Changing a nanobody against an Acinetobacter family 19 glycoside hydrolase

The target is a glycoside hydrolase family 19 catalytic domain-containing protein from Acinetobacter.

Target sequence: MALSKAGFDHVRDKLFKGKLKQTHVNNINAILLAVNKYKVTDLQQVAYILATAYHETNATMEPVREAYWLSEAWRKKNLRYWPWYGRGHVQLTWQVNYERADQKLRLGGKLIKNPDLAMQSTISAEILVLGSKEGWFTNKKLDDFINLQKTDYEGARRIINGTDKAKLVAGYAAIFEDALEK

Starting nanobody, numbered sequentially: QVQLVESGGGLVQPGGSLRLSCAASGFTSDNYIVAWFRQAPGKEREGVSWLEADNGDTTYVDSVKDRFTISRHNANNTVYLQMNMLKPEDTAIYYCAANDISSKESLRHPELYWGQGTQVTVSS

A model of the two together, with the target as the first chain:
């Protein structure tokens, strides 16, 4: 699974205000590499994964630290799940989810010893893709909403969150679907 | 509508001082943070100092600690960055930024408000 030049032109125009940075390209490709690694072959599932990253990274496609514009001291004081605060394309949060990601990606405890590894593009993309495929975050998974019988982009929001912004993310998914088909 | 306007930048010799101002308006509560960021040529924008509006708590990165002071003047709703003992490596565009911290959603999907930036140049 890869995005063609025409596919990149489509997302540039529709989602990146006509300007596509190298970091956008690199991170889209990192996610698609993880998609290929974990054999997510349904194009609509891949589109939803990309839409999730777009929304959760505030359109940068880069891994994001929760409250990234604030200091580490602020995060320690104010986030009760510190140091296990949101990181990456999917905003991996809580110690139990970091432990599950470490085990599932076979990182040997490295993610627990250094939670900032969830900010590395490869690891972050794998957490997003495999976690969405297997339902690590809410027990809901891609196949529950997007399969041969249905494409429920709005319902798929429950894979990582409640239903807030469900229509918005569904709209992003439709754009990524069109781009993947080019 | 939240608006931030910076001023006070300029050219200064090493060891000199500057005071940057950030006039803030449009916030509906004191539950926000005002921060100074800087961006040197060819580098990513980085946080320098933070002030919590409701309790006055301040935070600094190590490289400016004891040289820079962030403060707030409540009467005119202005945040200042007093920069002392300036070094050539402090040369950058300085940005005032702010965000509401009243909800967990704002921490994950922040609407950062940015000023236009003010140039600080420390030349030897």
């Amino acid at each position: 699974m890869a995005l063609s030049k025409a596919g990149f032109d489509h997302v540039r125009d529709k989602l990146f205000k006509g300007k596509l940075k190298q970091t956008h390209v690199n991170n889209i490709n990192a996610i698609l590499l993880a998609v290929n690694k974990y054999k997510v072959t349904d194009l609509q599932q891949v589109a939803y994964i990309l839409a999730t990253a777009y929304h959760e990274t505030n359109a940068t496609m880069e891994p994001v630290r929760e409250a990234y514009w604030l200091s580490e001291a602020w995060r320690k004081k104010n986030l009760r799940y510190w140091p296990w605060y949101g990181r990456g394309h999917v905003q991996l949060t809580w110690q139990v989810n970091y432990e599950r990601a470490d085990q599932k990606l076979r990182l040997g405890g490295k993610l627990i010893k250094n939670p900032d590894l969830a900010m590395q593009s490869t690891i972050s993309a794998e957490i997003l893709v495999l976690g969405s495929k297997e339902g690590w975050f809410t027990n809901k998974k891609l196949d529950d909403f997007i399969n041969l019988q249905k494409t429920d982009y709005e319902g798929a929001r429950r894979i990582i969150n409640g239903t807030d912004k469900a229509k918005l993310v569904a709209g992003y998914a439709a754009i990524f679907e069109d781009a993947l088909e080019k | 509508q939240v608006q931030l306007v910076e001023s006070g930048g300029g050219l200064v010799q090493p060891g000199g001082s500057l005071r940057l101002s950030c006039a803030a308006s449009g916030f509906t509560s004191d539950n926000y943070i005002v921060a100074w960021f800087r961006q040197a040529p060819g580098k990513e924008r980085e946080g320098v100092s933070w002030l919590e509006a409701d309790n006055g708590d301040t935070t600094y990165v190590d490289s400016v600690k004891d040289r820079f002071t962030i403060s707030r003047h409540n009467a005119n709703n202005t945040v200042y960055l007093q920069m002392n003992m300036l070094k050539p490596e402090d040369t950058a565009i300085y940005y005032c930024a702010a965000n509401d911290i009243s909800s967990k959603e704002s921490l994950r999907h922040p609407e950062l408000y940015w000023g236009q930036g003010t140039q600080v140049t420390v030349s030897s």

All structures and binding changes here are predictions from a computational model, not observations.

The first mutant is W50R in the binder's CDR2, where the tryptophan's contacts are unknown because the starting design cannot be placed reliably on the target. It scores below the start and is dropped. Its placement is also uncertain, so contacts offer no explanation.

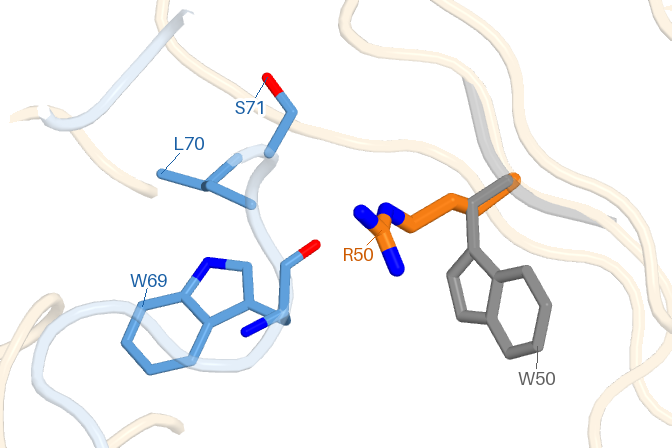
W50R near target W69, L70 and S71, with the old binder overlaid on the new pose (old side chain gray, new orange, target blue). These views use one predicted model apiece and draw its polar contacts as dashes; some don't hold up in repeat predictions, and the text doesn't count them.

Next is I33V in CDR1, again with no known contacts for the old residue. This scores far above the start and becomes the parent sequence, the base for further changes. The nanobody now has a well-defined pose, with V33 against target W69 and L70. Valine is one carbon smaller than isoleucine and may fit this hydrophobic loop more easily.

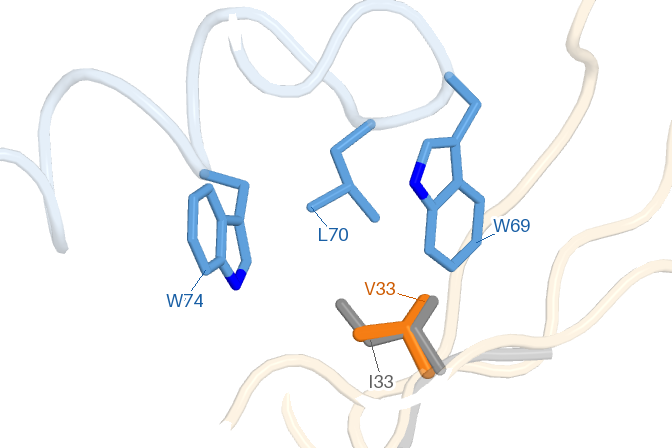
I33V with target W69, L70 and W74.

V33R and I101V together change that valine and a CDR3 isoleucine resting on target W74. The pair is predicted to be very harmful and is discarded. No reliable pose remains. A long, charged arginine plausibly suits target W69 and L70 poorly, though this mutant alone cannot separate the changes.

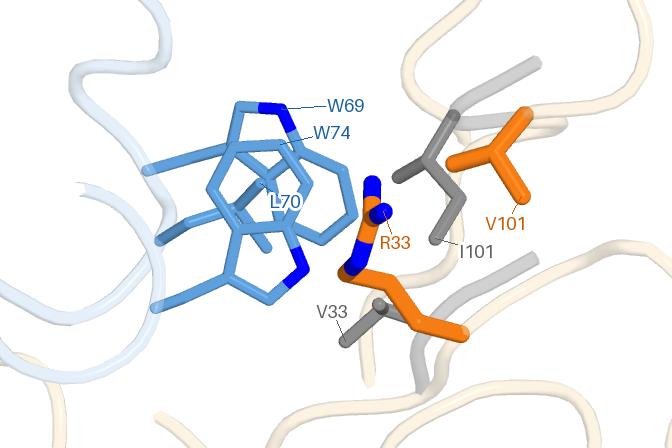
V33R and I101V overlaid on the earlier pose, with target W69, L70 and W74.

E52D comes paired with N99F. Binder E52 lies against target W74 and forms a salt bridge with K77, while binder N99 contacts target W69. The mutant scores far below the parent sequence, which stays. The pose becomes uncertain. Aspartate may be too short for the salt bridge, or phenylalanine too bulky.

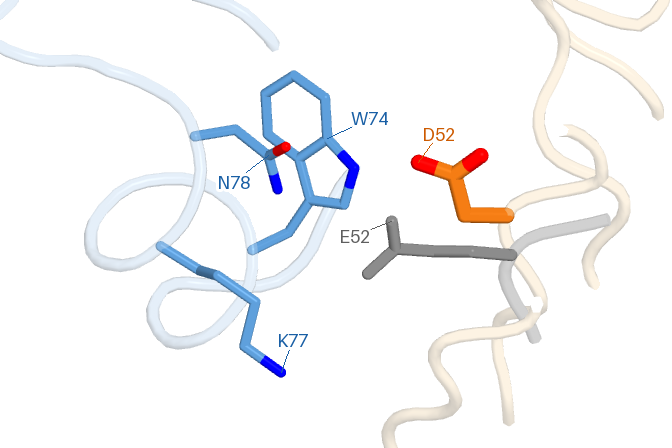
E52D with target W74, K77 and N78.

H109L and L112E both fall in CDR3, where the histidine touches target H55, E56 and N58 and the leucine touches target W69. Predicted to be very harmful, the combination is left behind. It has no dependable placement, perhaps because it puts a hydrophobic group on a polar patch, a charge on an aromatic ring, or both.

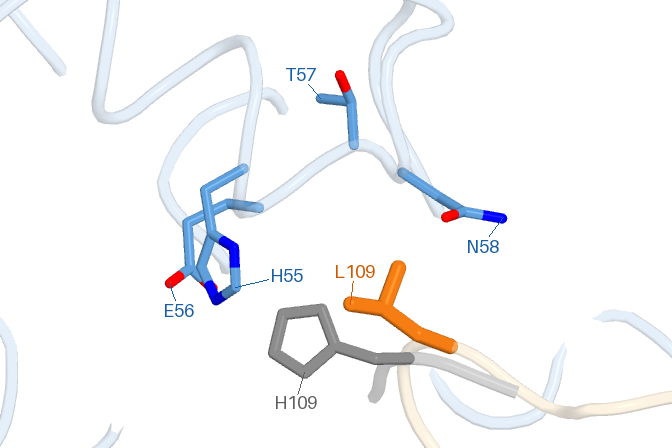
H109L with target H55, E56, T57 and N58.

T58A changes a CDR2 threonine that has no consistent contact with the target. It scores far below the parent sequence, so threonine stays. The defined pose disappears, which the contacts do not explain. Threonine might support the shape of CDR2.

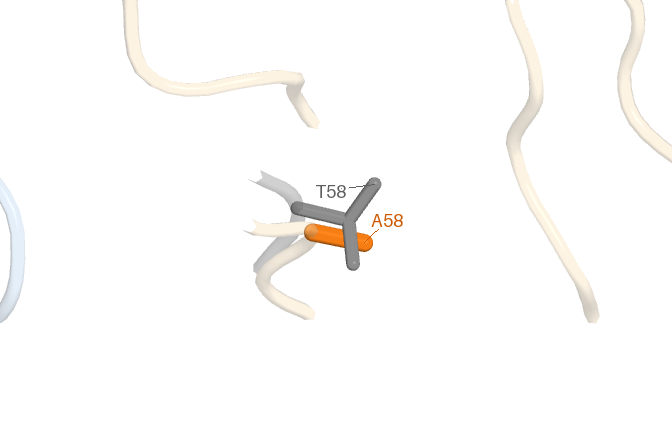
T58A overlaid on the earlier pose, with no target residue near enough to draw.

N99G removes the CDR3 side chain that leans on target W69. The change is predicted to be helpful and joins the parent sequence. Glycine only grazes W69, while binder L107 gains contact with target A67. Extra room or backbone freedom may let CDR3 settle more closely.

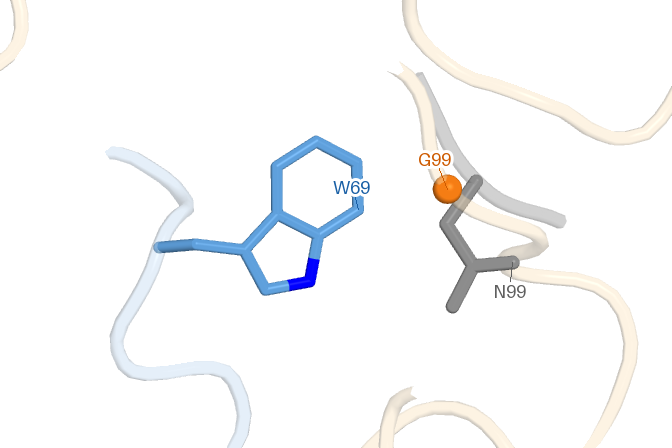
N99G with target W69.

I101V now appears alone, shortening the isoleucine that sits against target W74. It scores above the parent sequence and is kept. Valine retains the contact, so the extra carbon seems unnecessary. This points to V33R as the problem in the earlier pair, although that mutant also differs at binder position 99.

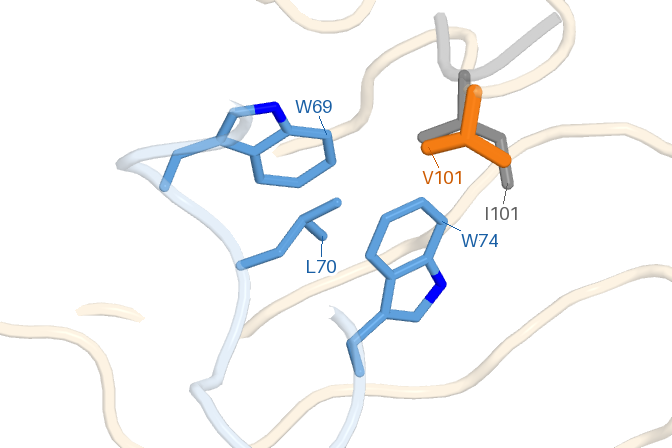
I101V with target W69, L70 and W74.

K104V and L112I change a CDR3 lysine that brushes target Y81 and the leucine on target W69. Together they are predicted to be helpful, and both carry forward. V104 makes no lasting contact, I112 reaches target Y68 as well as W69, and binder H109 loses a hydrogen bond to the backbone of target H55. Broader aromatic contact may outweigh that loss, but neither change is tested alone.

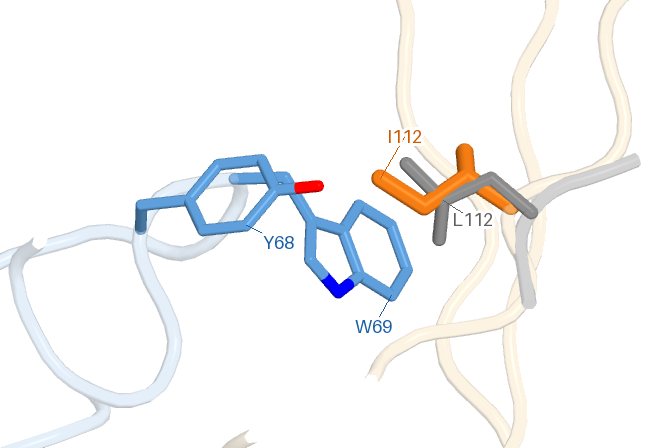
L112I with target Y68 and W69.

R108Y replaces a CDR3 arginine that forms a salt bridge with target E66, contacts Q91, and hydrogen bonds to Y81, T93 and, through its own backbone, N58. The mutant scores below the parent sequence and is set aside. Tyrosine still touches target E66 and bonds to T93, but the other interactions go. Binder L107 also stops resting against target A67, and binder H109 loses its hydrogen bond to target N58. A neutral ring probably cannot replace arginine's charge and multiple hydrogen bond donors.

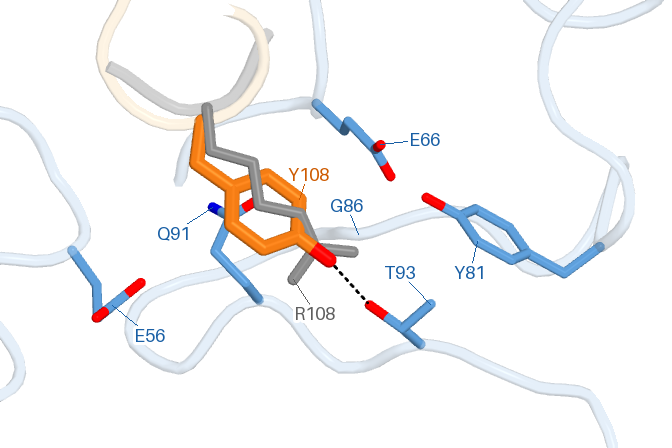
R108Y with target E66, Y81, Q91 and T93.

P110T changes the CDR3 proline lying against target Y68 and W69. It is predicted to be very harmful, and proline stays. Threonine holds only W69. Binder A35 gains contact with that tryptophan, but the binder's L107 contact with target A67 and H109 bond to target N58 are lost. Proline's rigid ring likely both shapes the loop and suits the aromatic surface.

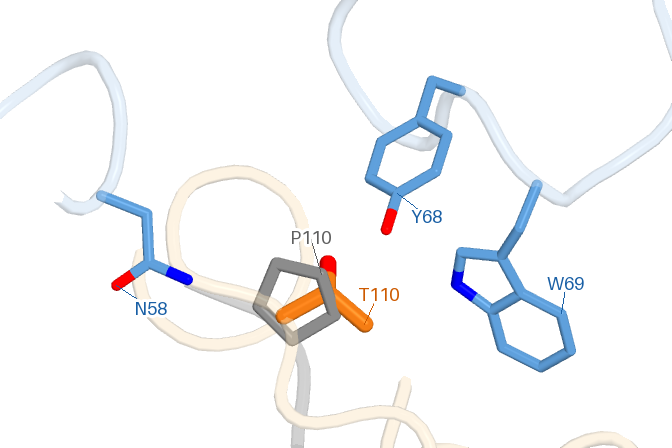
P110T with target N58, Y68 and W69.

A35V with P110N changes the same proline plus a CDR1 alanine at the edge of target W69. This mutant scores far below the parent sequence and is not kept. V35 presses on W69, but the pose shifts and N110 merely skims target V64 through W69. The binder loses the E52 salt bridge, the L107 contact with target A67 and the R108 backbone bond. Given P110T, losing proline is a plausible cause, though A35V may contribute.

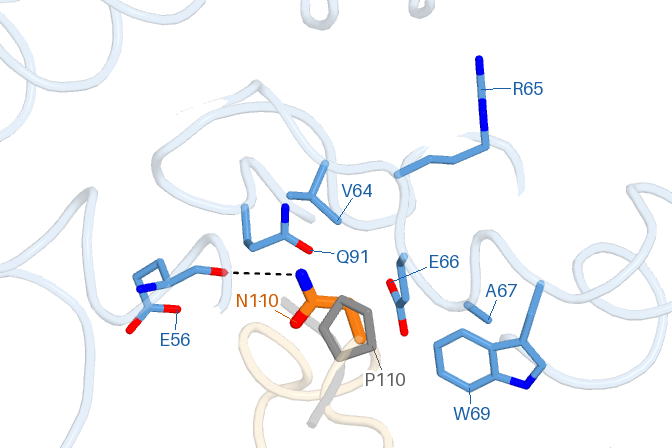
P110N with target V64, R65, E66, A67 and W69, the old binder overlaid on the new pose.

W50D replaces a tryptophan that now hydrogen bonds to the backbone of target W69 and covers L70 and S71. The mutant scores far below the parent sequence, so W50 remains. Aspartate bonds to target S71 and touches W74. Binder A35 and F37 pick up target L70, binder V33 loses target W69, and binder E52 trades its packing and salt bridge for a hydrogen bond to target W74. Since arginine also scores lower here, the large aromatic ring probably matters more than added polar contacts.

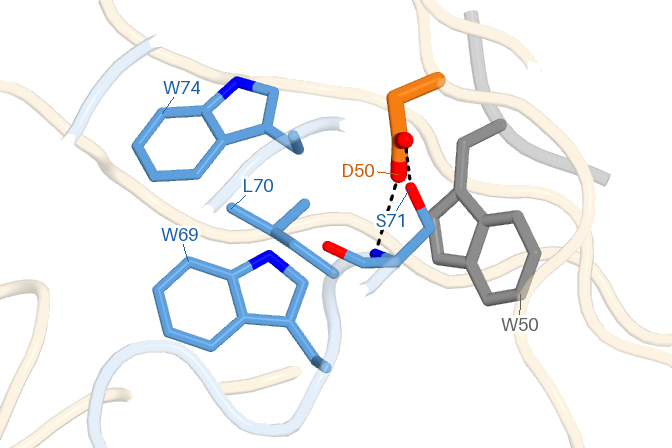
W50D with target W69, L70, S71 and W74.

G99R adds a side chain where glycine lightly touches target W69. It is predicted to be very harmful and is dropped. Arginine lies against W69, but binder L107 no longer rests against target A67 and binder H109 loses its bond to target N58. Bulk here seems to displace CDR3, consistent with glycine scoring above asparagine.

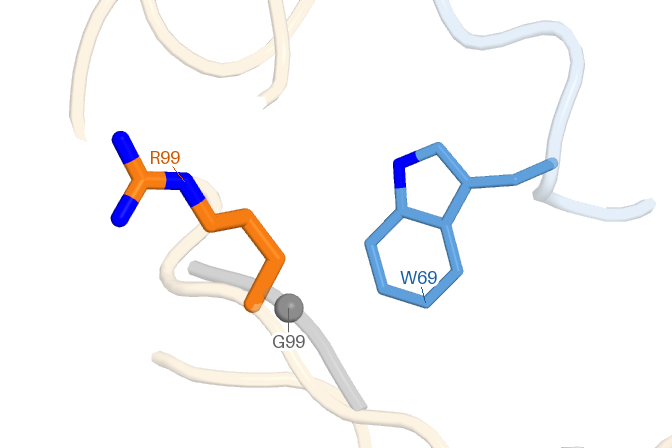
G99R with target W69.

A98M changes the neighbouring CDR3 alanine, also in faint contact with target W69. It is predicted to be harmless, scoring about level with the parent sequence, which keeps alanine. Methionine's contact is just as faint, suggesting that the added atoms stay out of the interface.

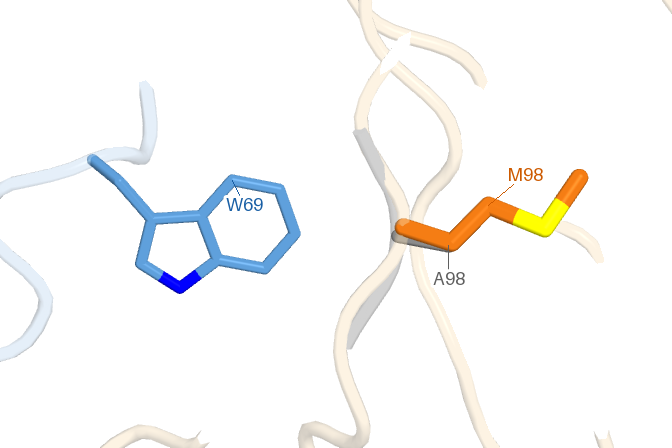
A98M with target W69.

R108I returns to the arginine that engages target N58, E66, Y81, Q91 and T93. It scores below the parent sequence and is not adopted. Isoleucine touches only Q91, and binder H109 swaps its hydrogen bond to target N58 for one to the backbone of target E56. As with tyrosine, the lost charge and hydrogen bonds are the likely cost.

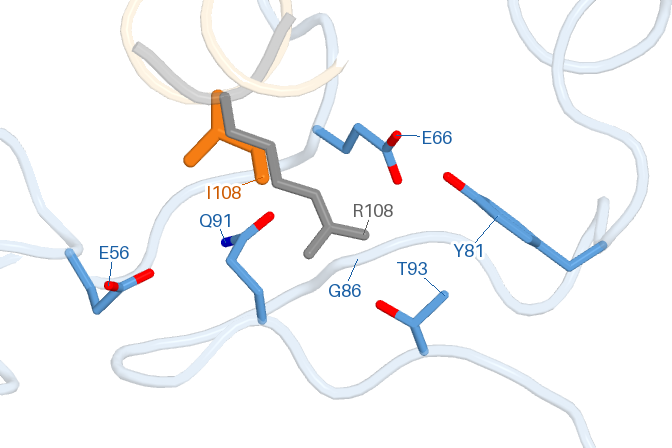
R108I with target E56, E66, Y81, Q91 and T93.

The best design carries I33V, N99G, I101V, K104V and L112I. It scores far above the start and has a confidently predicted interface.

Final sequence: QVQLVESGGGLVQPGGSLRLSCAASGFTSDNYVVAWFRQAPGKEREGVSWLEADNGDTTYVDSVKDRFTISRHNANNTVYLQMNMLKPEDTAIYYCAAGDVSSVESLRHPEIYWGQGTQVTVSS

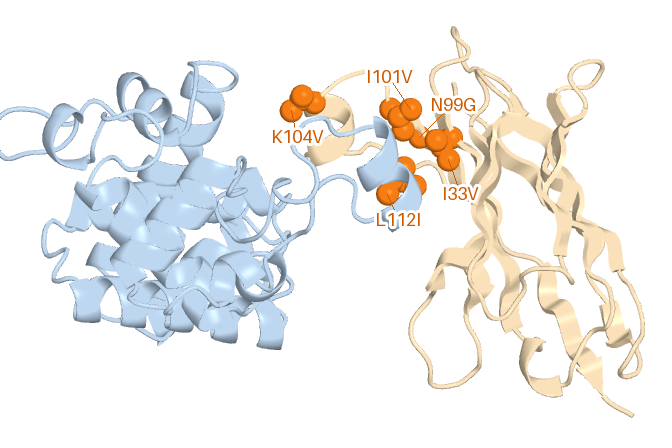
The final complex, with the target pale blue, the binder pale orange and the changed side chains as orange spheres.

The predictions favor a binder that surrounds the target's Y68 to S71 loop, especially W69, with well-fitted hydrophobic side chains: V33, F37, W50, P110 and I112. Binder V101 and L107 extend this surface to target W74, and L107 pairs its backbone with that of target A67. Glycine is the favored residue among those tried at binder position 99.

Around this core, the predictions favor matched polar partners: acidic binder E52 and D57 for target K77, binder R108 for target E66, Y81 and T93, and binder H109 for target H55, E56 and N58. In the binder, they argue against charge at 50 and probably at 33, bulk at 99, and replacing R108 or P110. They also favor keeping binder T58, even though it has no steady hold on the target.